# A minibinder on the helix and strand surface of a DUF2007 domain

The binder covered a patch where a helix lies beside an N-terminal strand, presenting leucine and valine side chains within a polar rim. The target was a DUF2007 domain-containing protein from Cytophagales.

Target sequence: MDNWQKVFTNNQQHKAEIVKAVLEENDISAVVVSKKDSLYQLGNYEVYVSSENVLSAVKMINDDIHFE

Starting design, a helical minibinder of 92 residues: SSPELSEQEYNQAIIIANLIFNKYGKNVTKADIENFLDDFSGDEELYEFALEAIRLAIEFYEKYRDKIKEKMSDDDFEAFEKLVEAFKEVLQ

Here is the predicted structure of the unmutated complex.
């Protein structure tokens, strides 16, 4: 079974979507998952990749994606 | 500037720790870390990133141990300490 692991989380959807887009531009398949808690109506947006791509994804997020 | 552990740095360390734990279990050894690094031996940039991440994880543990302990269960913290000791053994 493929293991998909979280490599990014943020409360803003557009940041998770930017991370996904950058990863996929570099041939890393990524999925954005909304973990919306219905009680609070606020969600965390998480990005997952397969386990073999986790380190590459973390490096890319660290090196290439700056939100400030 | 605050000496507090950044949320981004903490999250990255946990992601890498979970990657290792998922592959090798929570009783991580020196040999497990050597095998982890060997998986990246064909990619020099990624291999060096993994080494730097290991060095940073050790530094964060040494500097922020008490704050890291606050953020996880006793069992998870014990596993993280074993992981850091294995990292140190690889880099000695």
């Amino acid at each position: 079974m493929d293991n998909w692991q979280k490599v990014f989380t943020n409360n803003q959807q557009h940041k998770a979507e930017i991370v996904k887009a950058v990863l996929e531009e570099n041939d890393i398949s990524a999925v954005v998952v909304s973990k919306k808690d219905s009680l609070y109506q606020l969600g965390n947006y998480e990005v997952y990749v397969s386990s073999e791509n986790v380190l590459s994804a973390v490096k890319m997020i660290n090196d290439d994606i700056h939100f400030e | 500037s605050s000496p507090e552990l950044s949320e981004q740095e903490y999250n990255q360390a946990i992601i890498i720790a979970n990657l290792i734990f998922n592959k090798y279990g929570k009783n991580v050894t020196k040999a497990d870390i050597e095998n982890f690094l060997d998986d990246f031996s064909g990619d020099e940039e990624l291999y060096e990133f993994a080494l730097e991440a290991i060095r940073l994880a050790i530094e964060f543990y040494e500097k922020y141990r008490d704050k890291i302990k606050e953020k996880m269960s006793d069992d998870d913290f014990e596993a993280f300490e074993k992981l850091v000791e294995a990292f140190k053994e690889v880099l000695q």

All structures and binding outcomes here were computed, and no binder was made or tested.

At the start, binder helix 1 reached target Q5 and V7 on the strand and S51, V54, L55 and V58 on the helix. Binder F40, L46 and F49 converged on target L55. Each step altered the running best, and replacements were carried forward only when predicted binding improved.

## Helix 1 and the target strand

Step 1. In the L19→Y variant, the predicted interaction with the target was strengthened, making it the running best. On helix 1, leucine had touched target S51 and V54. Tyrosine kept only V54, while binder F36 gained contact with target L55. The larger ring may have adjusted how the helices settled.

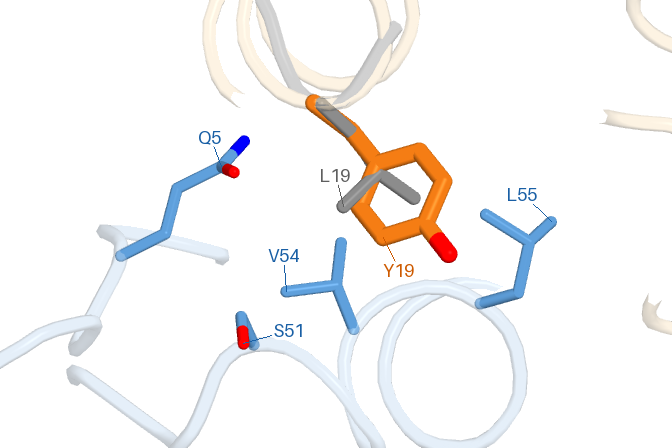
L19→Y near target Q5, S51, V54 and L55, with the old side chain gray, the new orange and target residues blue. These views use one predicted model apiece and draw its polar contacts as dashes; the text counts only contacts that most of the models share.

Step 2. The N22→Y variant, modelled with the target, seemed a weaker binder. Asparagine on helix 1 had grazed target Q5, whereas tyrosine lay against N3 and Q5, and binder Y19 reached target S51. However, binder I15 lost a backbone hydrogen bond to target Q5 and F36 left target L55, possibly outweighing those gains.

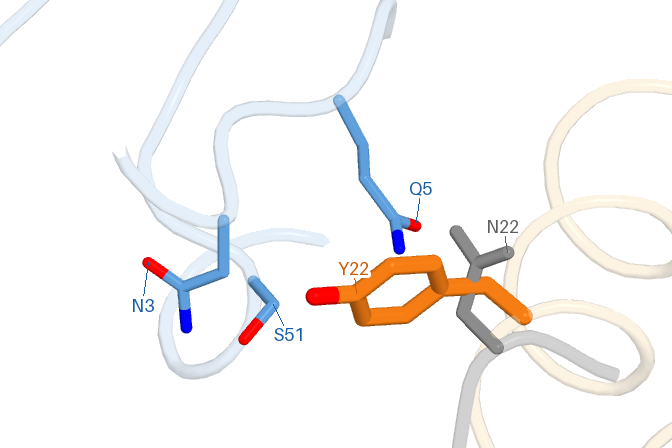
N22→Y beside target N3, Q5 and S51.

Step 3. Predicted affinity following I15→E and Y19→K fell sharply. These helix 1 positions had covered target V7 and V54, and the variant could not be placed reliably. Burying charges against valines was probably costly.

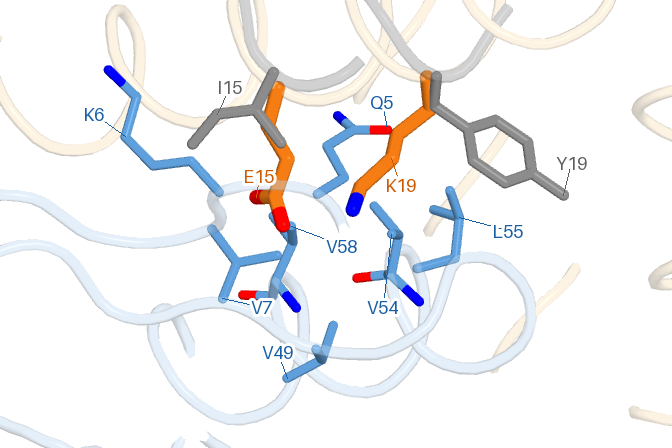
I15→E and Y19→K, overlaid on the earlier pose, near target Q5, V7 and V54.

## The face around target L55 and K59

Step 4. I16→H, F36→Y and F49→Y left the modelled hold on the target much looser. The original residues, on helices 1, 2 and 3, had all met target L55. No dependable arrangement emerged, suggesting that this leucine poorly tolerated so many added polar groups.

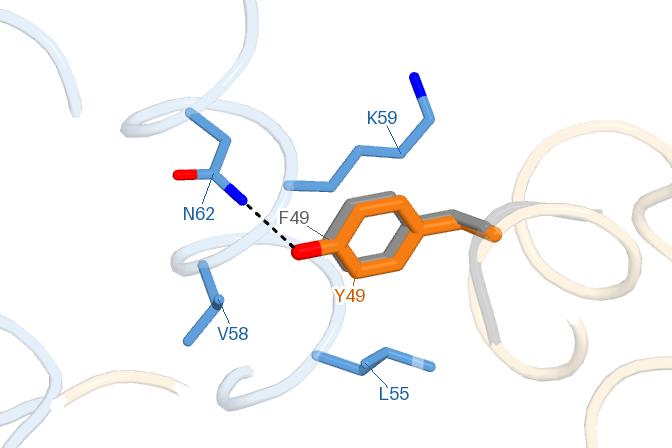
F49→Y with target L55, V58, K59 and N62.

Step 5. Set against the running best, the variant with F40→Y and F49→Y was inferior in predicted binding. Y40 on helix 2 retained target L55, but Y49 lost V58 and N62, keeping L55 and K59. Binder Y19 and L46 gained contacts, while I15 lost its backbone hydrogen bond. The hydroxyl at 49 may have displaced the ring, though neither replacement was isolated.

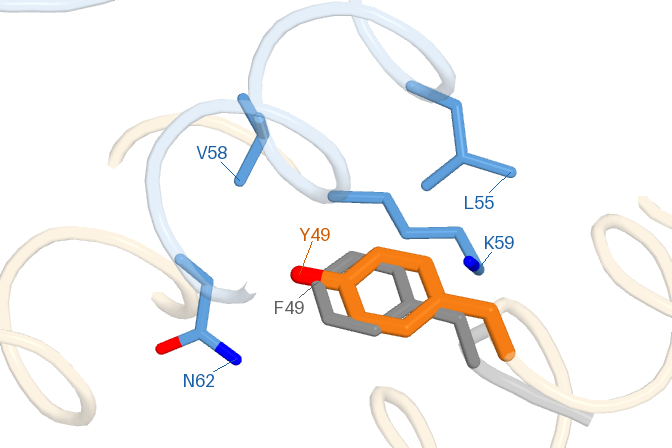
F49→Y beside target L55, V58, K59 and N62.

Step 6. In the E45→R variant, the computed interaction was greatly weakened. Glutamate on helix 3 had formed a salt bridge with target K59. Arginine, which left the binding geometry uncertain, plausibly turned that attraction into repulsion.

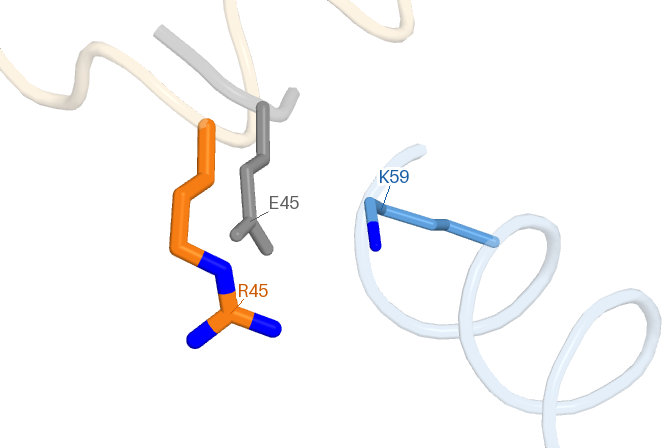
E45→R and target K59.

Step 7. Modelled in complex, the variant with F36→Y and E45→Q appeared a far weaker binder. Binder F36 had rested on target L55, and E45 had paired with target K59. The added hydroxyl or the lost charge could have been responsible, but no trustworthy placement was available to distinguish them.

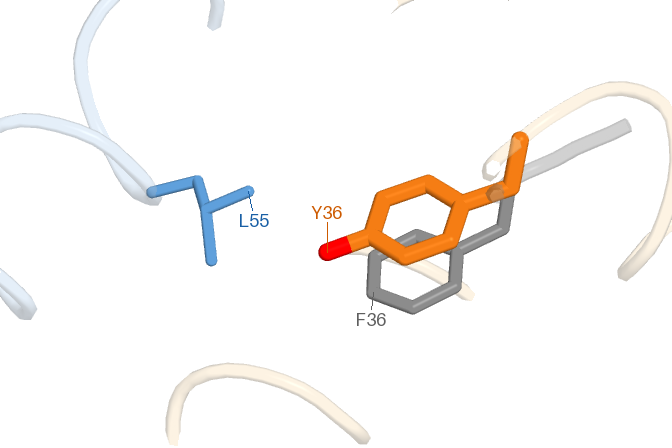
F36→Y and target L55.

Step 8. Expected affinity after I16→L and F49→K decreased steeply. Binder I16 had touched target L55, and F49 had spanned L55, V58, K59 and N62. The new contacts were uncertain. Since leucine preserved hydrophobic character, trading the ring for a charge seemed the likelier cause.

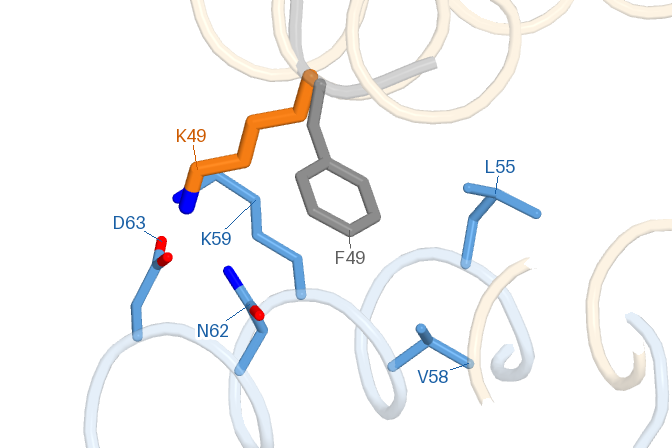
F49→K, overlaid on the earlier pose, near target L55, V58, K59 and N62.

## Helices 1 and 3 along the target helix

Step 9. Y19→H and L46→W made the predicted grip far looser. Binder Y19 had covered target V54, and L46 on helix 3 had met target L55 and K59. The variant found no convincing position. Histidine may have offered too little nonpolar surface, or tryptophan too much bulk.

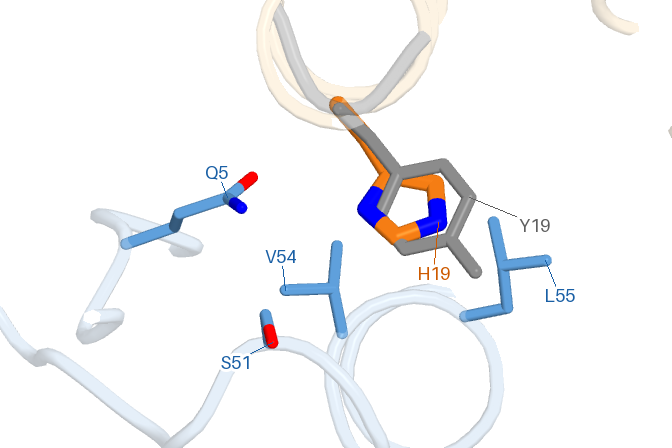
Y19→H with target Q5, S51, V54 and L55.

Step 10. Compared with the running best, I15→T, Y19→L and E85→K gave far inferior computed binding. T15 met target V58, giving up V7 and the hydrogen bond to Q5, while binder Q12 lost target V58. L19 again touched target S51 and V54, and position 85 on helix 4 made no lasting contact. Uncovering the strand may have compounded the reversal of step 1.

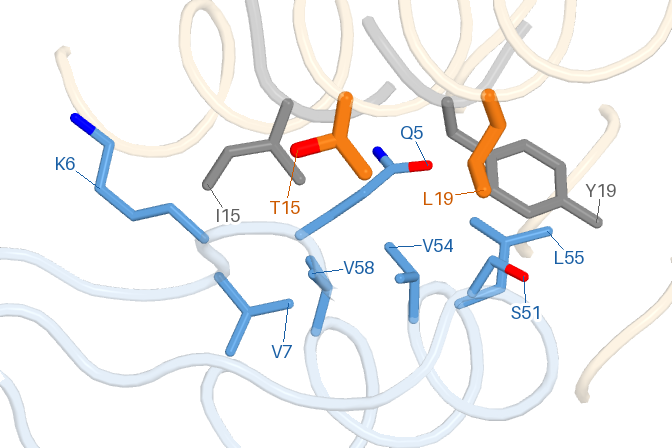
Y19→L and I15→T near target Q5, V7, S51, V54 and V58.

Step 11. With E7→V and F49→Q, the predicted interaction was severely weakened. Binder E7 on helix 1 had no stable contact, whereas F49 had stretched along the target helix. The complex was poorly defined, most plausibly because glutamine could not supply that broad nonpolar face.

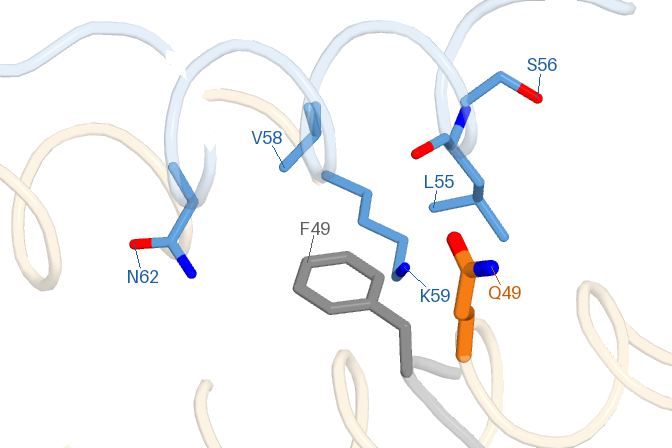
F49→Q near target L55, V58, K59 and N62.

## The strand edge and target S51

Step 12. The variant combining N11→Q, N22→Y and F40→Y, modelled with the target, seemed a stronger binder and became the running best. Q11 on helix 1 only brushed target T9, as asparagine had. Y22 lay against target N3 and Q5, and Y40 stayed on target L55. Binder Y19 now touched target S51 and hydrogen-bonded to its backbone, while I16 shifted from target L55 to V58. The I15 hydrogen bond and the F36 contact disappeared.

Both new tyrosines had appeared in less favorable variants, so their value apparently depended on context. No single replacement could take the credit.

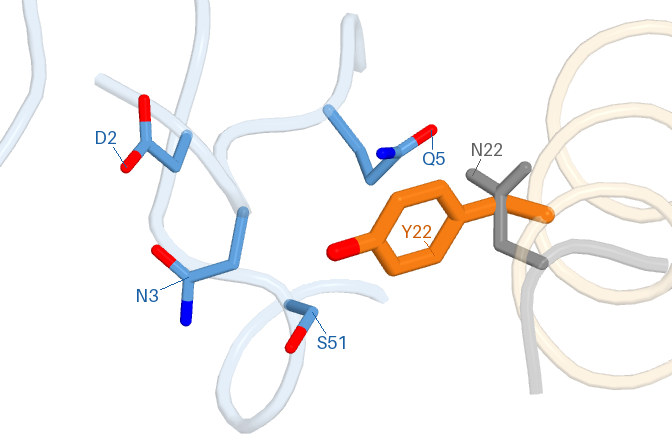
N22→Y with target D2, N3, Q5 and S51.

Step 13. Computed affinity following Y19→D dropped greatly. Aspartate still reached target V54 but lost both the packing and the hydrogen bond at S51. New contacts from binder Q12, I16 and A50 did not compensate. The short, charged side chain probably lacked tyrosine's reach and nonpolar surface.

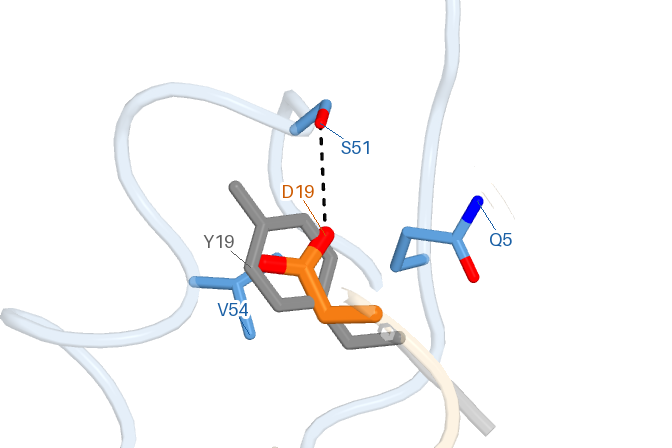
Y19→D with target Q5, S51 and V54.

Step 14. I16→M, Y19→L and Y40→F left the predicted hold much looser. M16 met target L55 instead of V58, and F40 kept L55. L19 touched target Q5, S51 and V54 without the hydrogen bond, and binder Y22 moved from target Q5 to S51. Losing Y19 was a likely contributor, consistent with step 1.

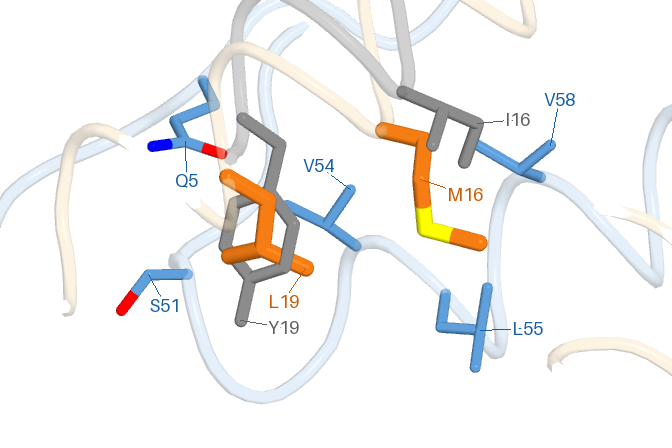
Y19→L and I16→M near target S51, V54, L55 and V58.

## The rim and the helices behind the interface

Step 15. Against the running best, the variant with Q11→M and I68→L was inferior in modelled binding. Position 11 still only skimmed target T9, position 68 on helix 3 had no persistent contact, and binder I16 regained target L55. The contacts did not explain the decline.

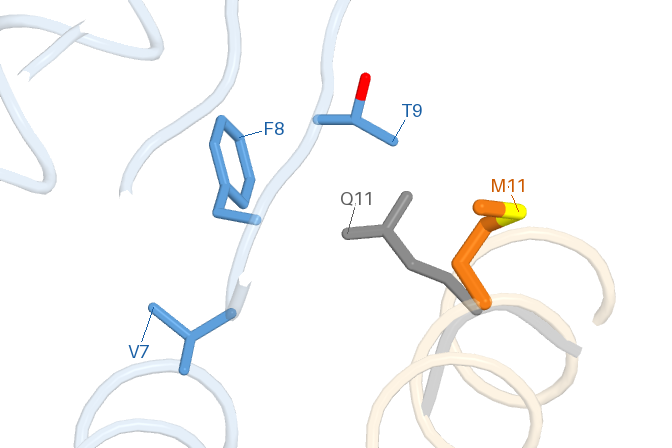
Q11→M beside target V7, F8 and T9.

Step 16. In the variant with N35→A and F60→M, the predicted interaction was strengthened, and both were carried forward. Neither position, on helices 2 and 3 respectively, engaged the target steadily before or after, but binder I16 added target L55 to V58. Alanine's helical preference or altered internal packing may have helped indirectly.

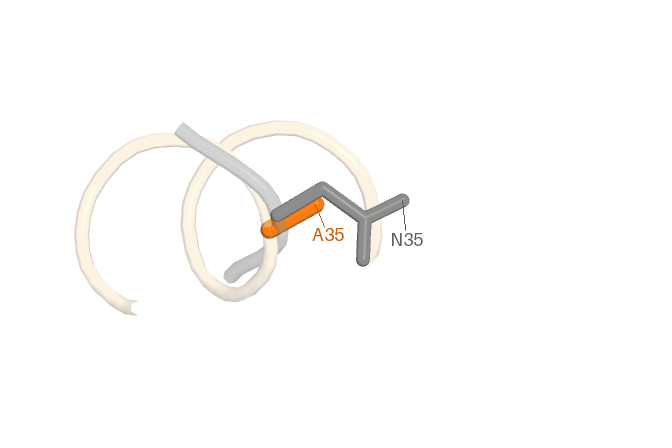
N35→A, with no target residue near enough to draw.

Step 17. Modelled in complex, the variant with D38→A and E52→K looked a weaker binder. Position 38 on helix 2 stayed off the interface, while K52 on helix 3 newly grazed target N62, which binder Q12 also reached. These gains did not explain the result, although a more positive binder may have suited target K59 less well.

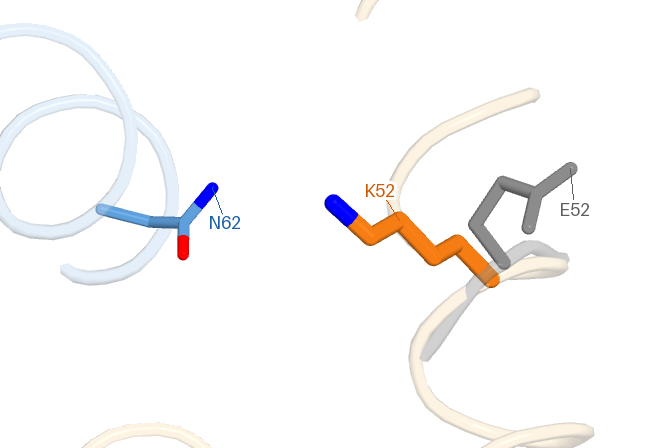
E52→K and target N62.

Step 18. Predicted affinity following E45→D was roughly maintained, and the running best kept E45. By now glutamate made only glancing contact with target K59, as did aspartate. Together with step 6, this suggested that charge mattered more than length.

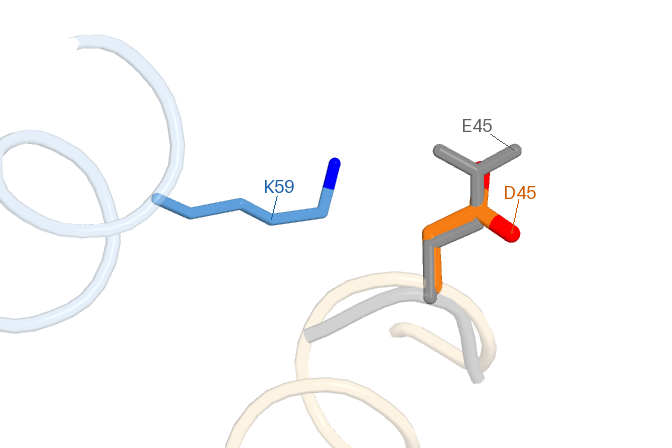
E45→D and target K59.

Step 19. K71→A left the computed hold looser. Neither residue at this helix 3 position had sustained contact with the target. Binder E45 regained its salt bridge with target K59, so the contacts offered no explanation for the loss.

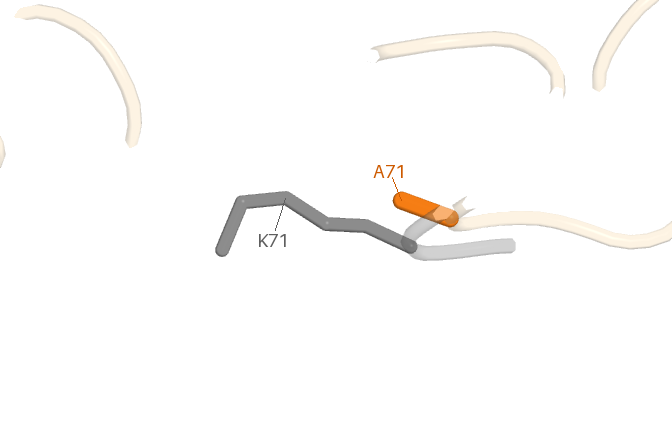
K71→A, with no target residue close enough to show.

## The whole interface

The overall best came from step 16 and was predicted to bind far better than the start. It carried N11→Q, L19→Y, N22→Y, N35→A, F40→Y and F60→M.

Final sequence: SSPELSEQEYQQAIIIANYIFYKYGKNVTKADIEAFLDDYSGDEELYEFALEAIRLAIEMYEKYRDKIKEKMSDDDFEAFEKLVEAFKEVLQ

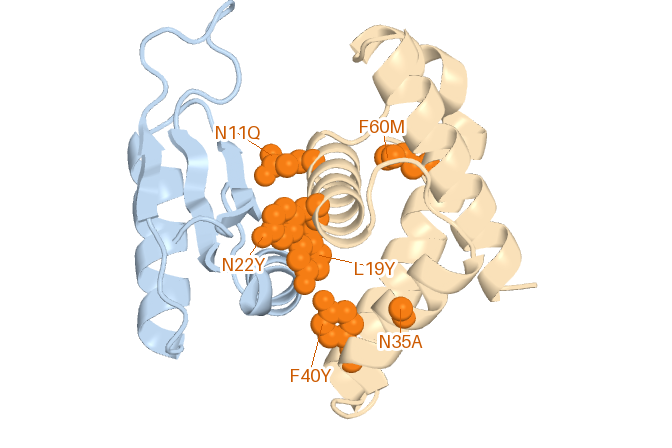
The final complex, with the target pale blue, the binder pale orange and side chains changed from the start as orange spheres.

The predictions favored nonpolar cover over target V7, V54, L55 and V58. On the binder, that meant aliphatic I15 over target V7, I16 and L46 around target L55, and phenylalanine at 49 along the target helix. Binder Q12 added contact with target V58, and a ring at 40 with target L55. Tyrosine at 19 had the clearest individual support, covering target V54 and hydrogen-bonding to the S51 backbone. At the rim, the models preferred an acidic residue at 45 near target K59, and favored binder Y22 against target N3 and Q5 only alongside Q11 and Y40.

The predictions argued against replacing binder Y19, reversing the charge at 45, or trimming K71 to alanine. They also disfavored more polar residues at 15, 16, 36 and 49, although that evidence came entirely from combined replacements.